Client: The target is the chemotaxis protein CheW from Geobacteraceae: MSEKAAHRDIQLVTFLMDGEEYGMDVMQVREIICLPEINRAQNAPPYLEGMINLRGSIVPVVSLRKRLGMPQVDHDLDTRIAVMMFGGSQVGFIIDSISEVMRVKPGEIQPASDTIGQNWIAGILNLERLVVVVDLEKLGVV

The starting binder is a nanobody: EVQLVESGGGLVQAGGSLRLSCVASGIAISKLQPAWYRQPPGNERDWVATIYKRLTFYADSVKGRFTVSRDNAKNTLYLQMNSLEPEDTATYYCWDYRRKIWGQGTLVTVSS

Modelled complex:
């Protein structure tokens, strides 16, 4: 392994949604928190669960299951909010559970041959398991 | 019992085409996360192609020549292989990431 490759490795935080594993860039994650009380918003998109007060900041909370059209399930003890930082704004995403942090080389992420309509999917890792690498900022919820 | 069964392999001349099929049984293929792998003689299994939702992903060595597709009504994953080269000689396997199961494999031999 070259010294240059080690400096350009990408760290992913992986999480589960409906039994599938997804990875997001650790640099976009501000923190992972347990599910707090959410202040519901009126006249908002269905996937916007509401707002939370995170140490004085008001952060919108998005249901990733609803945004992606997945079956709805009850939250449990593993349910988390991934608080993401997008261009100075914070957005929380409800995820089924957090999995792990993994280091990958940029060339290990295999891009799609065509991303029309699915630009939030950056690629896949096809190691011993499938991890779908995503860029949640491209979901356009903020 | 969930099973994956490949077919369509055979002997073909370089430049030729083959279409492989992987039929799922015991579960709807729409509930699986299938992919194609191949194992060249004397080598490890290499990833070939994956279909995820409407997106397709290919190993660099097969891009532009191979097309993966899925027909949910026939419960089948396909691999269309065009412009075959002798280096494509391998046993081709269907794999499912969700159930962690392999098919039995189908042999493709590309002669020069």
């Amino acid at each position: 392994m070259s010294e240059k490759a080690a400096h350009r490795d990408i760290q992913l935080v992986t999480f589960l949604m409906d039994g599938e594993e997804y990875g997001m860039d650790v640099m976009q994650v501000r923190e992972i928190i347990c599910l707090p009380e959410i202040n519901r918003a009126q006249n908002a998109p269905p996937y916007l669960e509401g707002m939370i007060n995170l140490r004085g900041s008001i952060v919108p909370v998005v249901s990733l299951r609803k945004r992606l059209g997945m079956p709805q399930v009850d939250h449990d003890l593993d349910t988390r909010i991934a608080v993401m930082m997008f261009g100075g704004s914070q957005v929380g995403f409800i995820i089924d559970s957090i999995s792990e942090v993994m280091r990958v080389k940029p060339g290990e992420i295999q891009p799609a041959s065509d991303t029309i309509g699915q630009n939030w999917i950056a690629g896949i890792l096809n190691l011993e398991r499938l991890v779908v690498v995503v860029d949640l900022e491209k979901l356009g919820v903020v | 019992e969930v099973q994956l069964v490949e077919s369509g392999g055979g002997l073909v001349q370089a430049g030729g085409s083959l279409r492989l099929s992987c039929v799922a049984s015991g579960i709807a293929i729409s509930k699986l996360q299938p992919a194609w792998y191949r194992q060249p003689p004397g080598n490890e299994r290499d990833w070939v192609a994956t279909i995820y939702k409407r997106l397709t992903f290919y190993a660099d060595s097969v891009k532009g020549r191979f097309t993966v597709s899925r027909d949910n009504a026939k419960n089948t994953l396909y691999l269309q292989m065009n412009s075959l080269e002798p280096e494509d000689t391998a046993t081709y396997y269907c794999w499912d990431y969700r159930r962690k199961i392999w098919g039995q494999g189908t042999l493709v031999t590309v002669s020069s």

Where do they meet?

Consultant: On a patch of target strands and loops. Numbering runs sequentially along each chain, with no antibody scheme. In the binder's CDR2, F57 lies against target P111, A112, G123 and I124, while Y52 hydrogen-bonds to target E20 and Y22. In CDR3, Y97 rests on target R129 and L130, and R98 forms a salt bridge with target E20. All structures and binding changes here are computed, and none is confirmed by measurement.

Client: Call the running best the template, beginning with this design. Does a candidate with F57L and Y58L have increased, decreased or unchanged binding?

Consultant: Greatly decreased, by prediction. Binder F57 covers the patch around target I124, and Y58 touches target S113. The candidate has no reliable pose, so I can only infer that leucines replace those broad rings poorly.

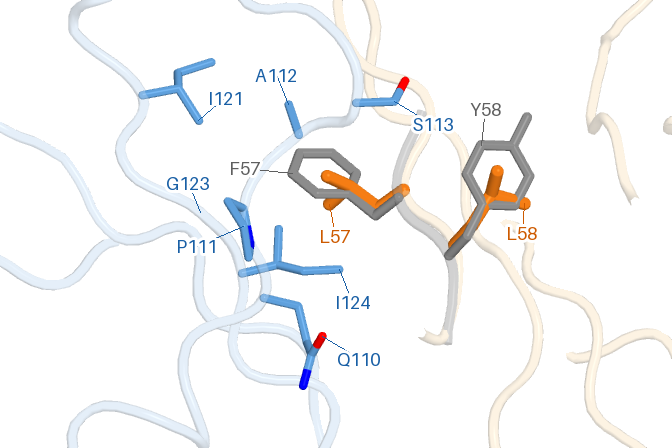
F57L and Y58L overlaid on the earlier pose near target A112, S113 and I124, with old side chains gray, new ones orange and target residues blue. The close-ups each come from a single predicted structure, whose polar contacts are dashed; the text counts only contacts that most of the models share.

Client: With R54S, T56K, F57H and Y97I, would the binder lose grip?

Consultant: Yes, its predicted grip loosens sharply. In the template, R54 only grazes the target, but T56 hydrogen-bonds to target S113, and binder F57 and Y97 supply aromatic packing. The new contacts are uncertain, and no single edit can be blamed.

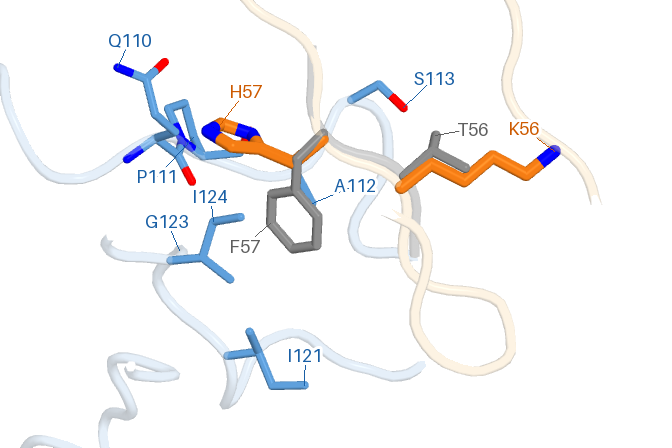
F57H and T56K overlaid on the earlier pose near target P111, S113 and I124.

Client: Is Y97W with R98H an upgrade?

Consultant: No, a predicted downgrade. Binder R98 pairs with target E20 and bonds to the backbone of target D18. A shorter, mostly neutral histidine probably cannot keep that salt bridge, and tryptophan may fit differently against target L130, but no dependable pose shows this.

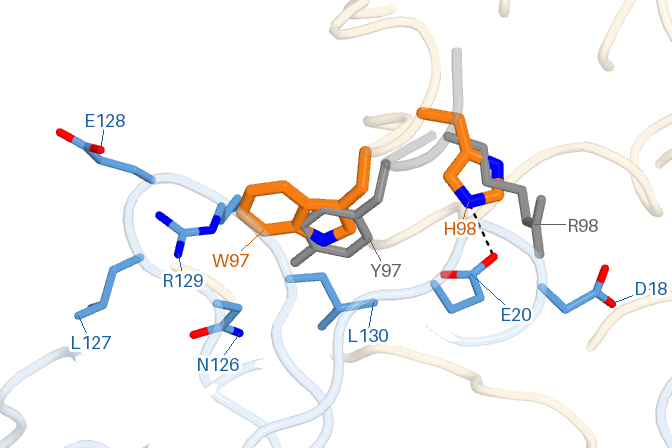
Y97W and R98H beside target D18, E20, R129 and L130.

Client: What's the binding outcome of Y52E, F57M, Y58F and Y97R?

Consultant: A large computed reduction, with no settled pose. Y52E would put a negative charge where tyrosine bonds to the acidic target E20. Repulsion is plausible, though the binder also loses its rings at 57 and 97.

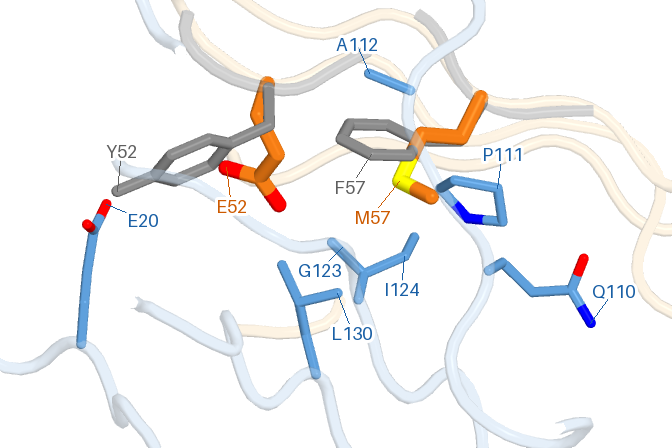
F57M and Y52E overlaid on the earlier pose near target E20, A112 and I124.

Client: How would you classify binding after R54H and L55V?

Consultant: Greatly increased in the prediction, so this becomes the template. Binder V55 touches target A112, Q118 and I121 just as leucine does, and position 54 goes from a glancing contact to nothing steady. Elsewhere, binder Y52 gains packing against target Y22, and binder K100 bonds to the backbone of target E128. The smaller side chains may let the loop settle better, but the local contacts don't explain so large a gain.

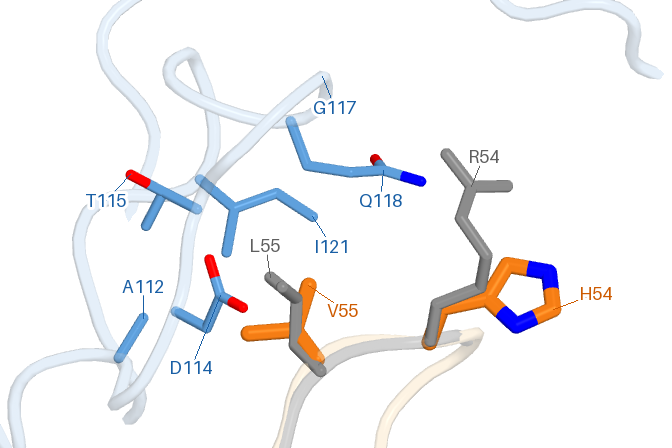
L55V and R54H beside target A112, Q118 and I121.

Client: Would Y52W with R98K loosen its hold?

Consultant: No, the modelled hold tightens, and both edits enter the template. Binder W52 keeps the hydrogen bond to target E20, drops the one to Y22 and extends its larger ring to target L130. Binder K98 loses arginine's salt bridge, but target E20 gains a bridge from binder K53 and a hydrogen bond from binder Q33. Wider packing and these new partners may outweigh the losses.

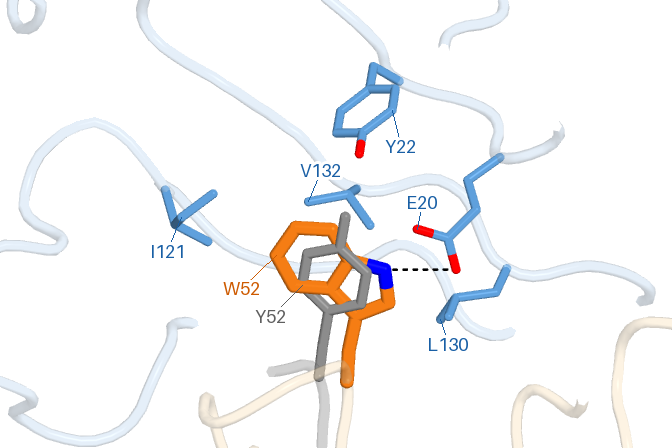
Y52W among target E20, Y22, I121, L130 and V132.

Client: Do T50W, K53R, F57I and Y97K make an upgrade?

Consultant: No, a steep predicted downgrade, and the candidate cannot be placed reliably. Binder T50 and F57 both touch target I124, so enlarging one and removing the other's ring could spoil that fit. The remaining edits alter the partners of target E20 and L130.

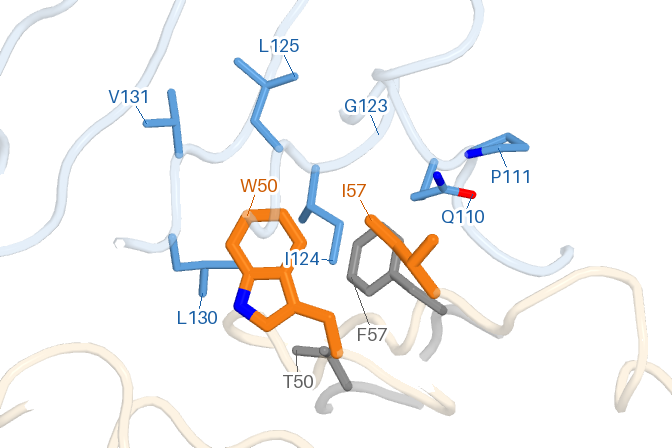
F57I and T50W overlaid on the earlier pose near target G123, I124 and L130.

Client: What happens to binding with F57L and Y58F?

Consultant: A large predicted reduction. The pose shifts: binder L57 leaves target P111, G123 and I124 for S113, D114 and V132, while binder F58 makes a backbone bond with target S113. Binder Q33 also loses target E20 and L130. This suggests that the ring at 57 helps set the binder's position.

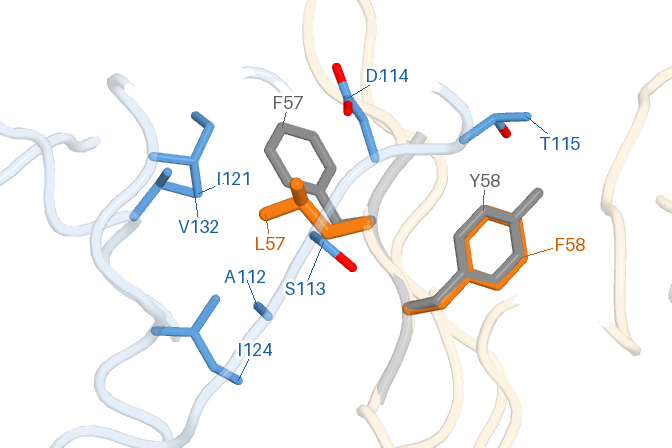
F57L and Y58F near target A112, S113 and D114, with the old binder overlaid on the new pose.

Client: Is binding increased, decreased or unchanged by F57H and Y97M?

Consultant: Decreased, and heavily, as computed. Histidine is smaller and more polar than the phenylalanine against target I121 and I124, and methionine lacks the flat face that tyrosine offers target N126, R129 and L130. Either could matter, as no trustworthy pose emerges.

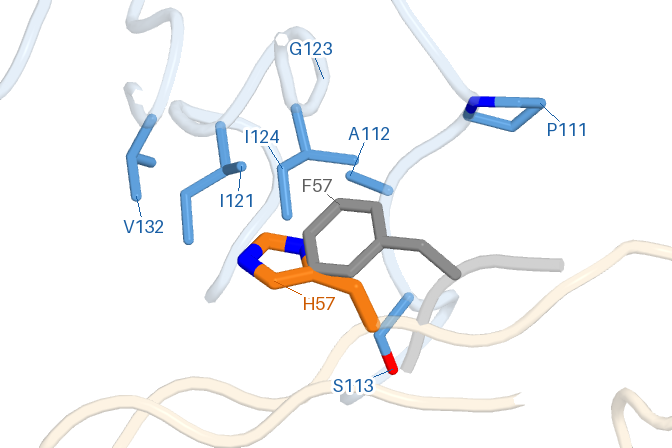
F57H beside target A112, I121, G123 and I124.

Client: Would a candidate with K31R, L32M, W52P and H54G lose grip?

Consultant: No, its grip is predicted to tighten, and it becomes the template. Binder position 31, previously without a steady partner, now forms a salt bridge with target D18 and touches target P71. Binder P52 keeps only target V132 from tryptophan's contacts, while positions 32 and 54 still make no lasting contact.

The pose shifts too, with binder K53 gaining a backbone hydrogen bond to target Q118, and binder K98 bridging to target D18 and E20. Rigid proline and flexible glycine may reshape CDR2 in a way that helps this charge pairing, but no edit is isolated.

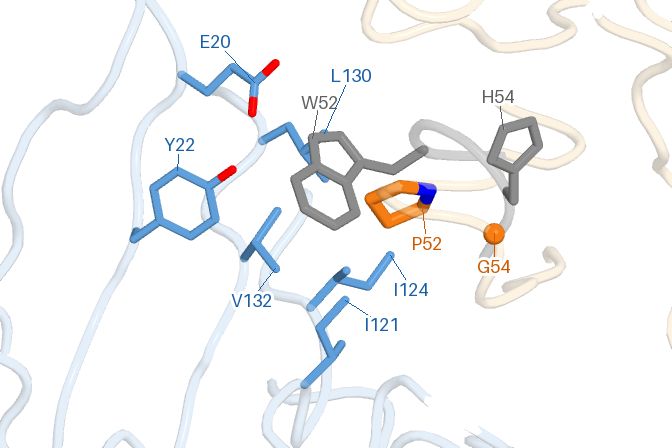
W52P and H54G near target E20, Y22 and V132.

Client: Are A28P, P34L, P52W and G54L an upgrade?

Consultant: No, a major downgrade in the model. Binder W52 regains its broad packing and its bond to target E20, but binder R31 loses target D18 and P71. The other edited positions have no steady target contact before or after, so they may act through loop shape. Tryptophan's value seems to depend on its surroundings.

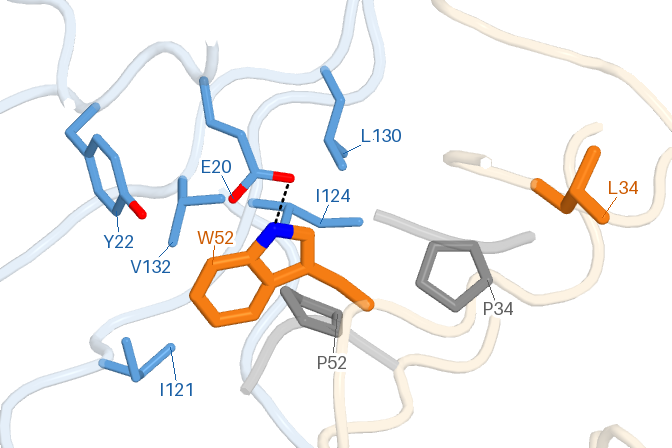
P52W and P34L near target E20, I121 and L130.

Client: What's the outcome of V55L with K98R?

Consultant: A large reduction in expected binding. Binder L55 keeps target T115 and I121 but loses Q118, and binder R98 holds target D18 but loses E20. Even conservative edits change reach and shape, which may matter in this pose.

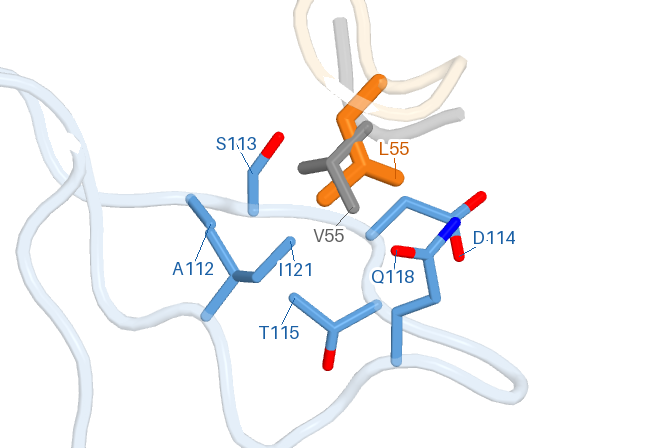
V55L beside target T115, Q118 and I121.

Client: How would you classify Y58V with K98R?

Consultant: Predicted binding is greatly decreased. The backbone hydrogen bond between binder position 58 and target Q110 survives, but binder R98 lacks lysine's salt bridges to target D18 and E20. Both K98R candidates lose E20, which suggests lysine suits this template, although each carries another edit.

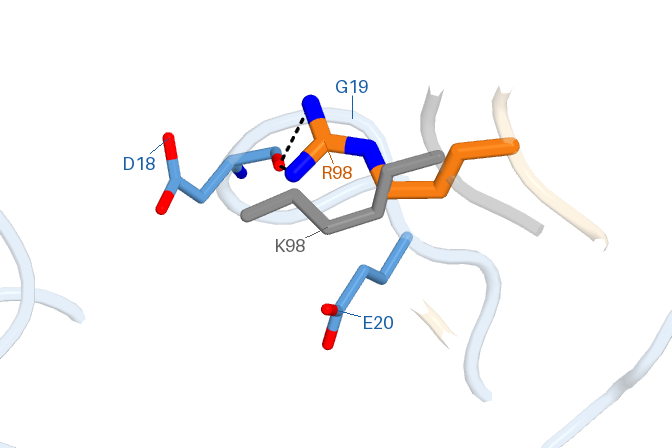
K98R beside target D18, G19 and E20.

Client: Would T50E and Y58R cost it grip?

Consultant: Yes, the modelled grip loosens greatly, with no clear pose. In the template, T50 brushes target I124 and Y58 has its backbone bond to target Q110. A charged glutamate beside nonpolar isoleucine may be costly, though the arginine could contribute.

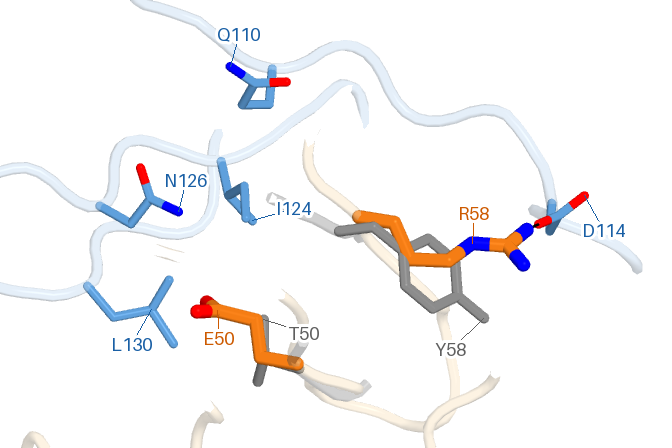
T50E and Y58R near target Q110, I124 and N126.

Client: Is F57S with Y58K an upgrade?

Consultant: No, a severe predicted downgrade. Binder F57 spans target Q110, A112, I121, G123 and I124, a surface that little serine probably leaves uncovered. Y58K removes the neighboring ring as well, and the new contacts are unresolved.

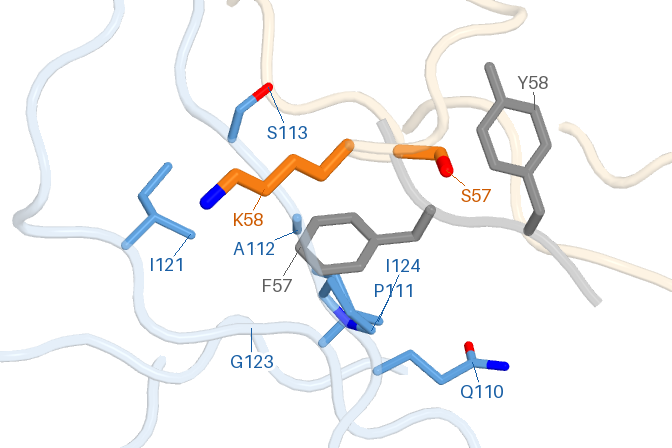
F57S and Y58K near target Q110, A112, I121 and I124.

Client: What's the binding outcome of T50V with V55T?

Consultant: A large computed reduction. Binder position 50 stays at the margin of the interface, whereas T55 keeps target I121 and loses T115 and Q118. Threonine resembles valine in shape, so its polar hydroxyl may be the problem, though T50V cannot be cleared.

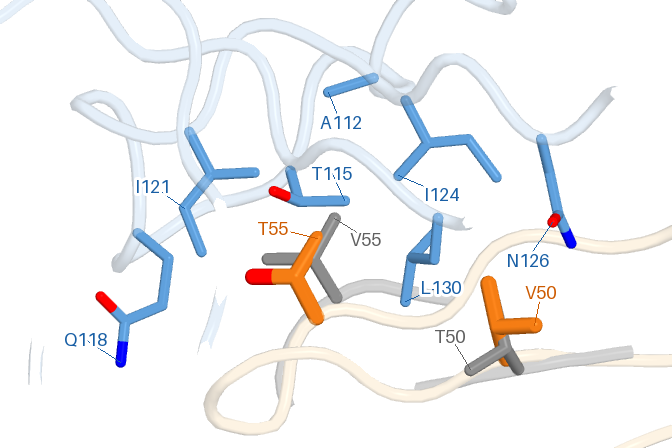
V55T and T50V near target T115, Q118, I121 and I124.

Client: Which design comes out best overall?

Consultant: The template carrying K31R, L32M, Y52P, R54G, L55V and R98K relative to the start. It is predicted to bind far better than the starting design, with a confidently modelled interface.

Its sequence is: EVQLVESGGGLVQAGGSLRLSCVASGIAISRMQPAWYRQPPGNERDWVATIPKGVTFYADSVKGRFTVSRDNAKNTLYLQMNSLEPEDTATYYCWDYKRKIWGQGTLVTVSS

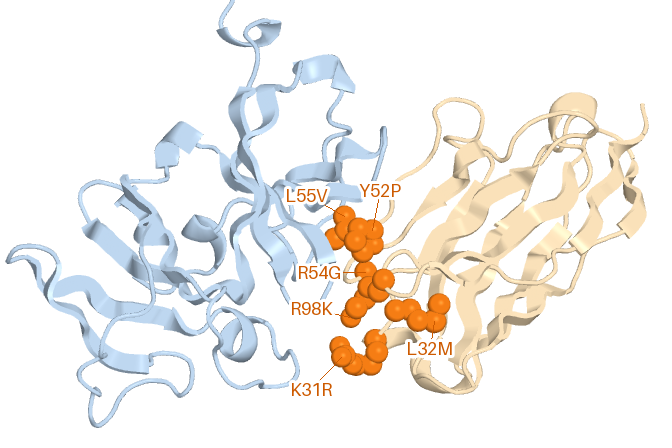
The whole final complex, with the target pale blue, the binder pale orange and side chains that differ from the start as orange spheres.

Client: So what does this target want from a binder?

Consultant: The predictions favor positive side chains facing target D18 and E20, supplied here by binder R31, K53 and K98. Over the largely nonpolar patch around target I121 and I124, they favor binder F57's flat ring and a compact, nonpolar V55. Binder Y97 adds a ring against target L130 and a hydrogen bond to target N126. Binder position 52 depends on context: tryptophan features in one gain, and proline, alongside G54, in another.

They argue against replacing binder T50, F57, Y58 or Y97, putting acidic residues at 50 or 52, or giving up the salt bridges of the best pose. Because the edits always come in groups, each of these preferences remains an inference.